# Side-chain replacements in a minibinder against a Patescibacteria membrane-associated protein

The surface covered by the binder is mostly helical and hydrophobic. It is rich in aromatic and methionine side chains, interrupted by a pair of glycines, a serine and two aspartates. It belongs to a membrane-associated protein from the Patescibacteria group, and the sequence used may be a single domain of that protein.

Target sequence: MKLDPKAFGMASGVLWGGAMLLMTVLAAANGYASDFLLMMSGIYPWWYSLTYFGAVVGAIYGFVDGFVGGWLFVWLYNRFVKE

Starting binder, 94 residues: SEELKKLKEELKEVKEAQIELILFKLQFIIKNLLAYFLYKKKVKKNPSMKKKLKRAKKEMIEFMKIFNKIHEIFMSILEIKEKKLKKEIAALEN

Backbone model:
């Protein structure tokens, strides 16, 4: 049973990007999850910060990260699936 | 029959969703571990950050627990739906 890498990558990207947006807004507003997000920021090379502007940057990085990761995982899964 | 065809298609979609949930969970785990590993290396070079590492790890574990609970809920819903569809298909084939 093979899956669609593009469709899953898009869904994964939206979910990951949305999560990064929401969590960074919460961190900017009241410090929620700030230490976790600073740790996660090591994956994203530039412009990501725990500010409202950084939330937009985090959404973009999160989407790209989620799309690429999701696409690769489905692609790899399909290589091991025998039809 | 048209009904049997629709049920089999729905069963296929449920099985695909189960695999997608597993792959998304793997993605989540791997990204958290990668981030943690990179951060741990940074703290090794700057020991004054040791307390920040402890807090980040604690928050990461808490989010992993929440994620896993949500994952288990969705998997349970899909398993129930899968069993129901298999029963309906079997009834129509007999």
């Amino acid at each position: 049973m093979k899956l669609d890498p593009k469709a899953f990558g898009m869904a994964s990207g939206v979910l990951w990007g949305g999560a990064m947006l929401l969590m960074t807004v919460l961190a900017a507003a009241n410090g929620y999850a700030s230490d976790f997000l600073l740790m996660m920021s090591g994956i994203y090379p530039w412009w990501y910060s725990l500010t409202y502007f950084g939330a937009v940057v985090g959404a973009i990085y999160g989407f790209v990260d989620g799309f690429v990761g999701g696409w690769l995982f489905v692609w790899l899964y399909n290589r091991f699936v025998k039809e | 029959s048209e009904e049997l065809k629709k049920l089999k298609e729905e069963l296929k979609e449920v099985k695909e969703a189960q695999i997608e949930l597993i792959l998304f969970k793997l993605q989540f785990i791997i990204k958290n571990l990668l981030a943690y590993f990179l951060y741990k290396k940074k703290v090794k070079k700057n020991p004054s950050m040791k307390k920040k590492l402890k807090r980040a790890k604690k928050e990461m574990i808490e989010f992993m627990k929440i994620f896993n609970k949500i994952h288990e809920i969705f998997m349970s819903i899909l398993e129930i739906k899968e069993k129901k569809l298999k029963k309906e298909i079997a009834a129509l084939e007999n």

Every structure and binding effect described here is computed, not measured.

Binder helix 1 runs from target M1, L3 and F8, past target W16 and D65, to target M39 and I43. Helix 2 covers target Y32, D35 and F36. Each round modifies the parent, the best design so far. Target residues are labelled as such, and all others belong to the binder.

## 1. E16F+A35L+Y39L

Owing to E16F+A35L+Y39L, the complex is predicted to weaken greatly. In the parent, E16 lies against target M1 and L3, A35 against target M39, M40 and I43, and Y39 against target M39. The variant cannot be placed reliably on the target, so its contacts cannot reveal which replacement is responsible. The starting design remains the parent.

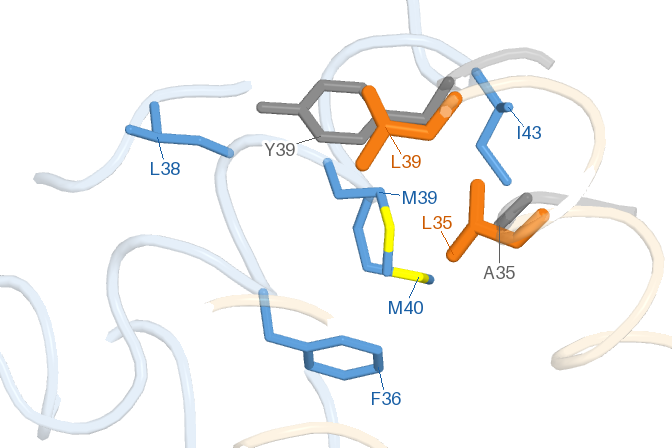
A35L and Y39L near target M39, M40 and I43, with old side chains in gray, new ones in orange and target residues in blue. In every panel, a dashed line is a polar contact in that particular model; some don't hold up in repeat predictions, and the text doesn't count them.

## 2. E20M+A35G

Predicted affinity for the target after E20M+A35G is reduced. M20 meets target L3 and F8 as the glutamate does, whereas G35 nearly loses touch with target M39, M40 and I43. Glycine removes a methyl group from this hydrophobic cluster and tends to destabilize helices, making it the likelier cause, although it is not tested alone. Neither replacement is kept.

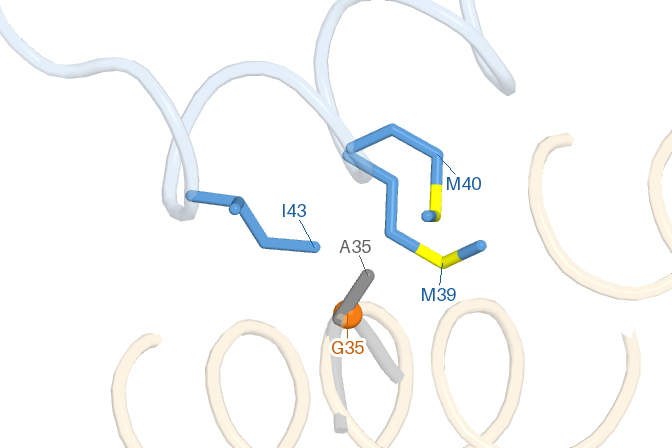
A35G beside target M39, M40 and I43.

## 3. K31V+A35W

After K31V+A35W, the binder is expected to lose affinity relative to the parent. V31 still touches target W16 but gives up the lysine's salt bridge and backbone hydrogen bond to target D65. W35 reaches target W16, Y44 and D65, while both it and M60 lose target M39. New contacts form elsewhere, including L38 with target I43, so the bulky indole may be shifting the helices. The parent is retained.

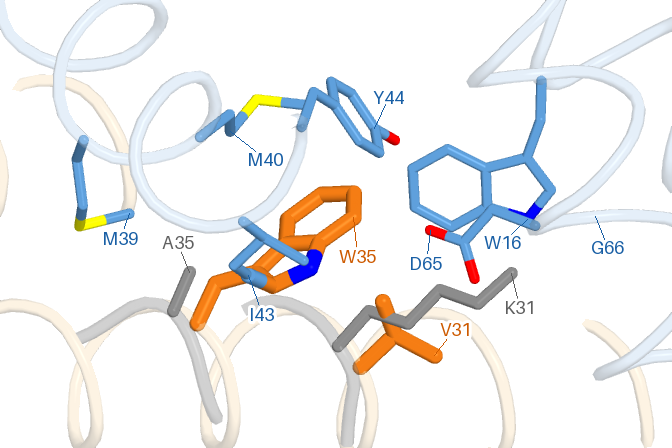
A35W and K31V among target W16, M39, I43, Y44 and D65.

## 4. K31D

Variant K31D gives predicted affinity on a par with the parent. D31 stays against target W16, but the salt bridge to target D65 gives way to two neighbouring negative charges. Q27 gains a hydrogen bond to the backbone of target G66, which may compensate. The salt bridge appears dispensable in this parent, though the replacement is not adopted.

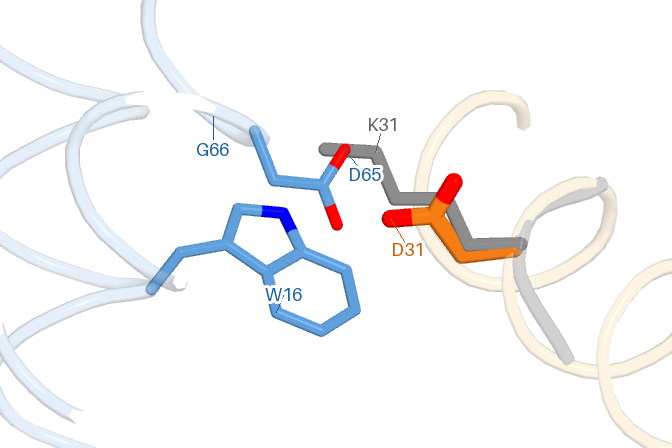
K31D with target W16, D65 and G66.

## 5. K31R+A56L

Owing to K31R+A56L, the modelled complex weakens. R31 reproduces the lysine's interactions with target W16 and D65, and L56 keeps the alanine's partners, target D35 and M39. Elsewhere, N32 gains target F36 and Q27 loses target G69. These contacts do not readily explain the loss, although both new side chains need more room. Both are discarded.

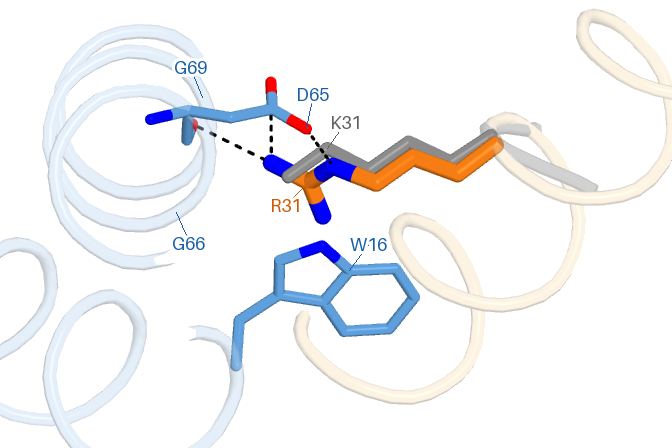
K31R near target W16, D65, G66 and G69.

## 6. E20D+F24L+A56G

Computed affinity after E20D+F24L+A56G is reduced. All three side chains shrink: D20 no longer reaches target L3, L24 keeps target F8 but loses target S12 and L15, and G56 only grazes target D35, F36 and M39. Thinner packing plausibly accounts for the result, but the share of each replacement is unknown. The parent stands.

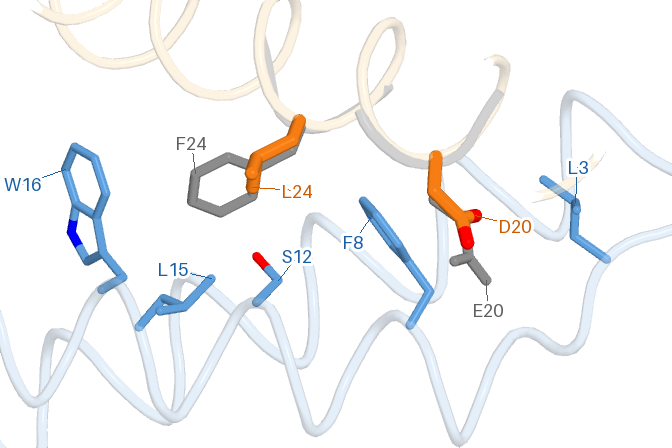
F24L and E20D facing target L3, F8, S12 and L15.

## 7. K31T+R55E+F63L

After K31T+R55E+F63L, the binder is predicted to roughly match the parent in affinity. T31 abandons the salt bridge to target D65, and E55 turns the one to target D35 into a like-charge pair. L63 holds target M23 and F36 but releases target Y32 and A33. Tolerance of both lost bridges suggests that this parent relies mainly on nonpolar packing. Nothing is carried forward.

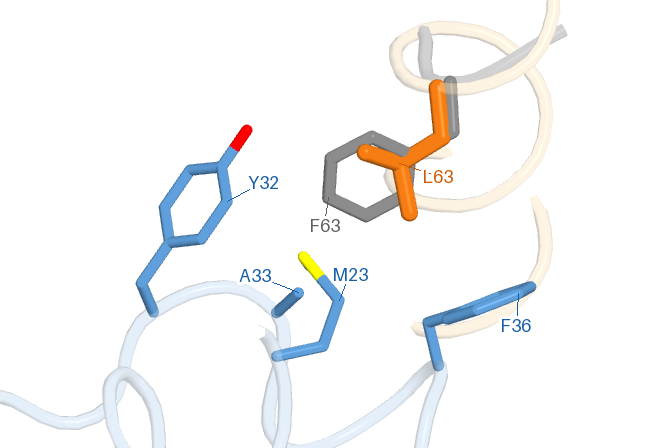
F63L with target M23, Y32, A33 and F36.

## 8. A35I+M60L+F63L

Variant A35I+M60L+F63L yields about the same predicted affinity as the parent. I35 occupies the alanine's site on target M39, M40 and I43. L60 keeps target F36 but loses target M39, and L63 again touches only target M23 and F36. Position 35 can evidently accept a larger aliphatic group in this combination, so size there alone is a doubtful explanation for round 1. The parent is unchanged.

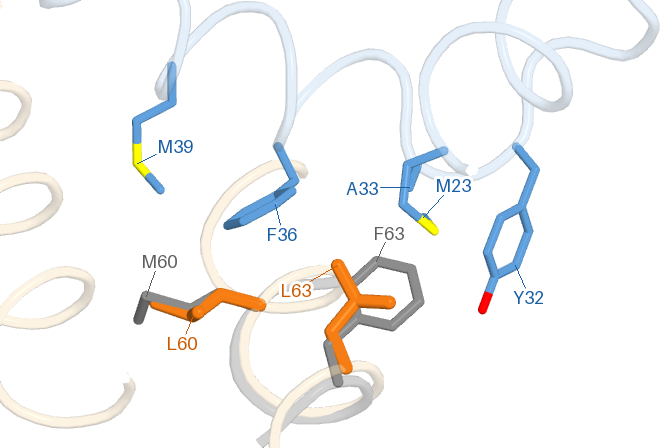
F63L and M60L near target M23, Y32, F36 and M39.

## 9. K15F

With K15F, the complex is predicted to hold about as well as before. Lysine and phenylalanine each contact only target M1, at the end of the chain. An aromatic ring probably finds little to bury at this edge of the interface, and K15 stays.

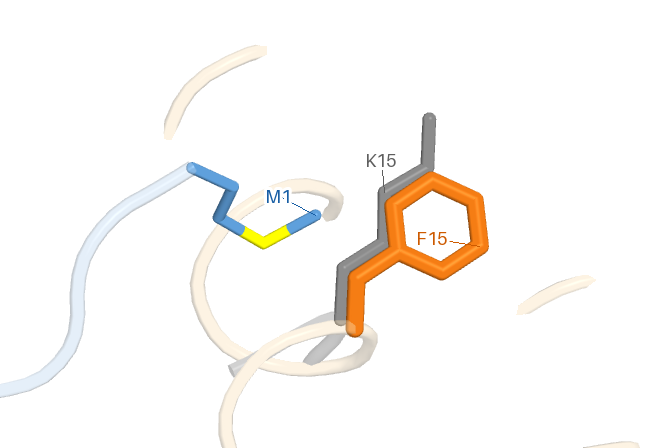
K15F next to target M1.

## 10. E16A+L26I+F63Q

Predicted affinity after E16A+L26I+F63Q is essentially unchanged. A16 scarcely reaches target M1 and L3, while I26 preserves the contact with target F73. Q63 leaves target M23 and A33, stays on target F36 and forms a hydrogen bond to target Y32. A polar interaction may thus offset some lost packing. The set is not adopted.

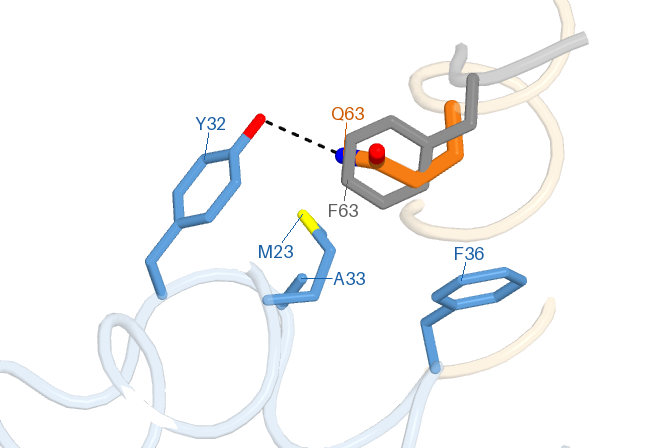
F63Q among target M23, Y32, A33 and F36.

## 11. L23F+Q27H

After L23F+Q27H, the binder is expected to gain affinity over the parent. L23 touches target F8, V74 and Y77, whereas F23 lies across target G69 and G70 and meets target F8, S12 and F73. Glycines leave a shallow hollow on a helix, which can suit a flat ring. H27 exchanges the glutamine's hydrogen bonds to target S12 and G70 for one to target D65, and rests against target W16.

The neighbours adjust: E20 now hydrogen-bonds to target S12, I19 moves from target Y77 to target F8, and K31 reaches target I43. The two replacements may cooperate, since F23 takes over the surface that Q27 vacates, but neither is tested alone. This variant becomes the parent.

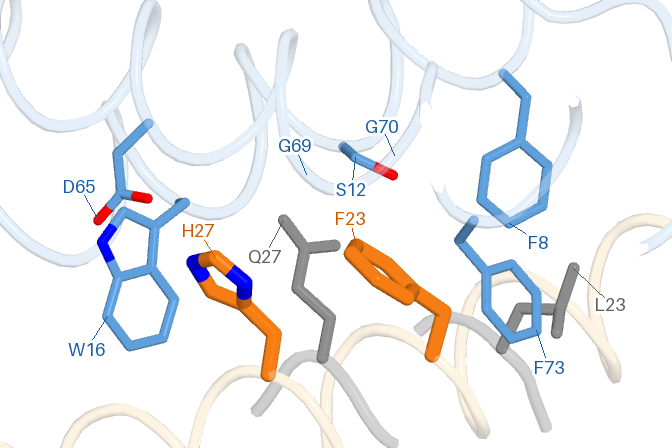
L23F and Q27H with target F8, S12, W16, D65, G69, G70 and F73.

## 12. K31D

Variant K31D gives a predicted loss of affinity against the new parent. D31 retains target W16 and I43 but replaces the salt bridge to target D65 with a like charge. The same replacement is neutral in round 4. One inference is that charge here matters more once H27 also engages target D65 and Q27 is no longer available to compensate. K31 is kept.

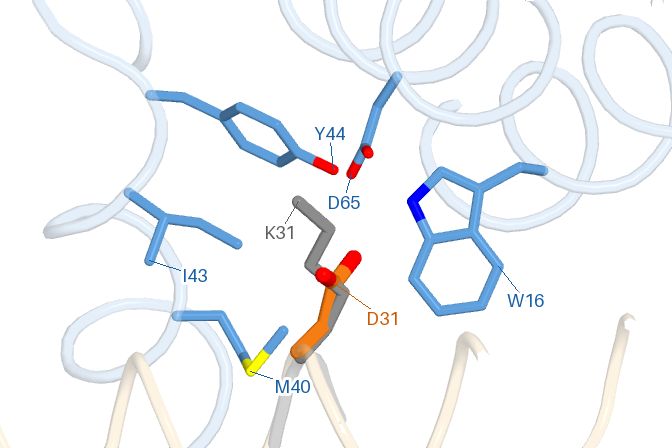
K31D beside target W16, I43 and D65.

## 13. F63Y

With F63Y, the modelled complex remains about as stable as before. Y63 keeps target F36 and trades target M23 for target Y32 and A33, while E59 gains target F36 and K31 packs against target D65. The exchange appears to be an even one, and the parent is retained.

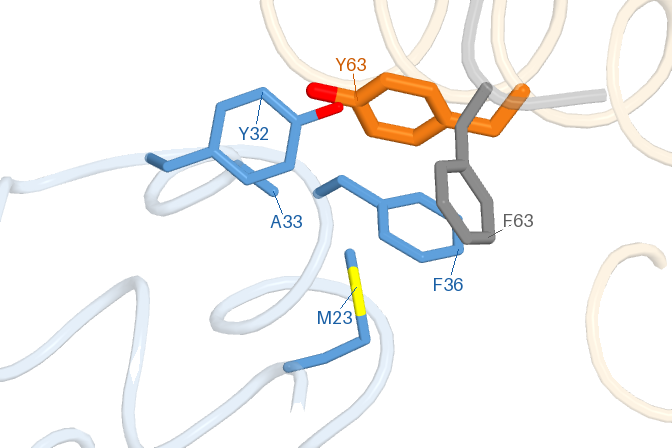
F63Y near target M23, Y32, A33 and F36.

## 14. I29E

Predicted affinity for the target after I29E is improved. Neither isoleucine nor glutamate makes a lasting target contact at this position, so direct contacts do not explain the gain. Elsewhere, F28 picks up target F36 and F63 picks up target Y32. The glutamate may act indirectly, by altering how the binder's helices settle. I29E joins L23F+Q27H in the parent.

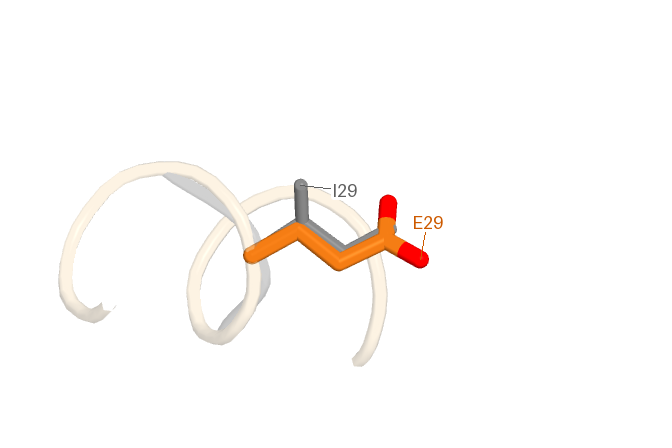
I29E, with no target residue close enough to be drawn.

## 15. E20L+N32S+F63Q

After E20L+N32S+F63Q, the binder shows a computed gain in affinity over the parent. L20 gives up the glutamate's hydrogen bond to target S12 but covers target F8, A11, S12 and L15, a largely nonpolar patch suited to leucine. Next to it, I19 gains target F73, while L34 loses target I43. S32 touches target F36 as the asparagine does. Q63 leaves target M23, adds target A33 and hydrogen-bonds to target Y32.

E20L is a plausible main contributor, given that F63Q also appears in the neutral set of round 10, but no variant isolates it. All three replacements pass into the parent.

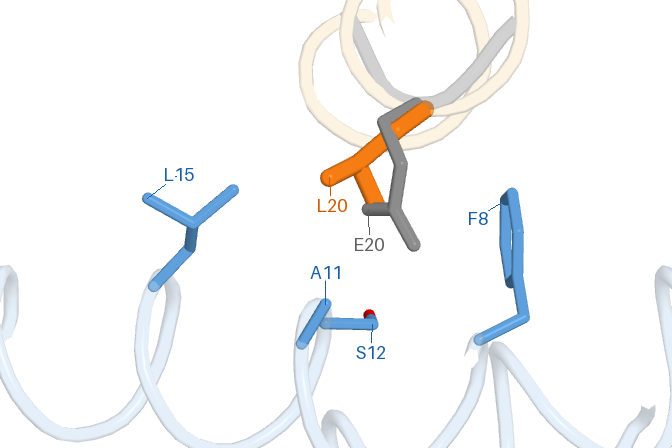
E20L facing target F8, A11, S12 and L15.

## 16. F23M+H27L+Q63L

Variant F23M+H27L+Q63L gives a large predicted loss of affinity. M23 keeps target F8, G70 and F73 but loses target S12 and G69. L27 leaves target W16 and D65 and touches only target G69, while L63 cannot hydrogen-bond to target Y32. I19, L20 and K31 each lose a contact as well. Because leucine at position 63 is tolerated in rounds 7 and 8, the changes at 23 and 27 are the likelier cause. The variant is discarded.

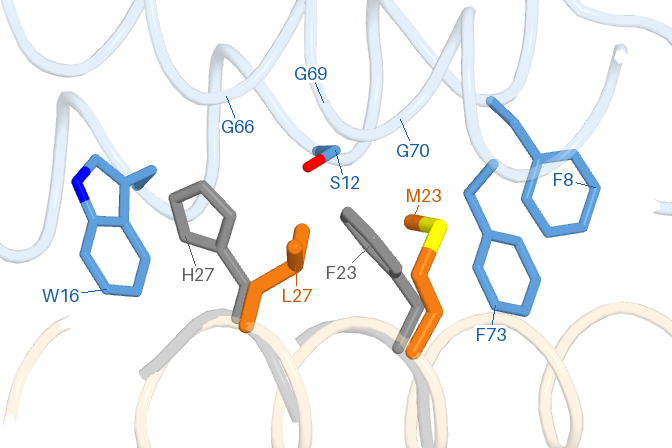
F23M and H27L among target F8, S12, W16, G69, G70 and F73.

## Final design and preferences of the target

The best design is that of round 15, which carries E20L+L23F+Q27H+I29E+N32S+F63Q. It is predicted to bind far better than the starting design, and its interface is modelled with confidence.

Final sequence: SEELKKLKEELKEVKEAQILLIFFKLHFEIKSLLAYFLYKKKVKKNPSMKKKLKRAKKEMIEQMKIFNKIHEIFMSILEIKEKKLKKEIAALEN

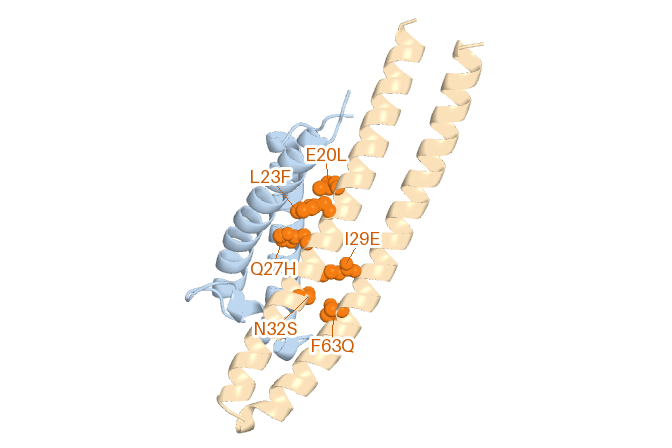
The whole final complex, with the target in pale blue, the binder in pale orange and side chains that differ from the start as orange spheres.

The predictions favor an interface centred on helix 1. They prefer an aromatic ring at position 23, over target G69 and G70, together with histidine at 27, against target W16 and D65. With that pair present, lysine at 31 is preferred to aspartate beside target D65. Leucine at 20 suits the patch around target A11 and L15, although its support comes from a combined replacement. Away from the target, glutamate is favored over isoleucine at 29.

Hydrophobic residues carry much of the remaining contact: I19, F24 and F28 along helix 1, and A35, A56 and M60 around target M39. Position 35 accepts alanine or isoleucine, and position 63 accepts aromatic, aliphatic or amide side chains, all of which keep target F36. A ring at 15 brings no predicted benefit.

The predictions argue against replacing F23 and H27 together with nonaromatic side chains. They also disfavor E16F+A35L+Y39L, and the combinations that put glycine or tryptophan at 35, glycine or leucine at 56, or shorter side chains at both 20 and 24, although none of those replacements is assessed on its own.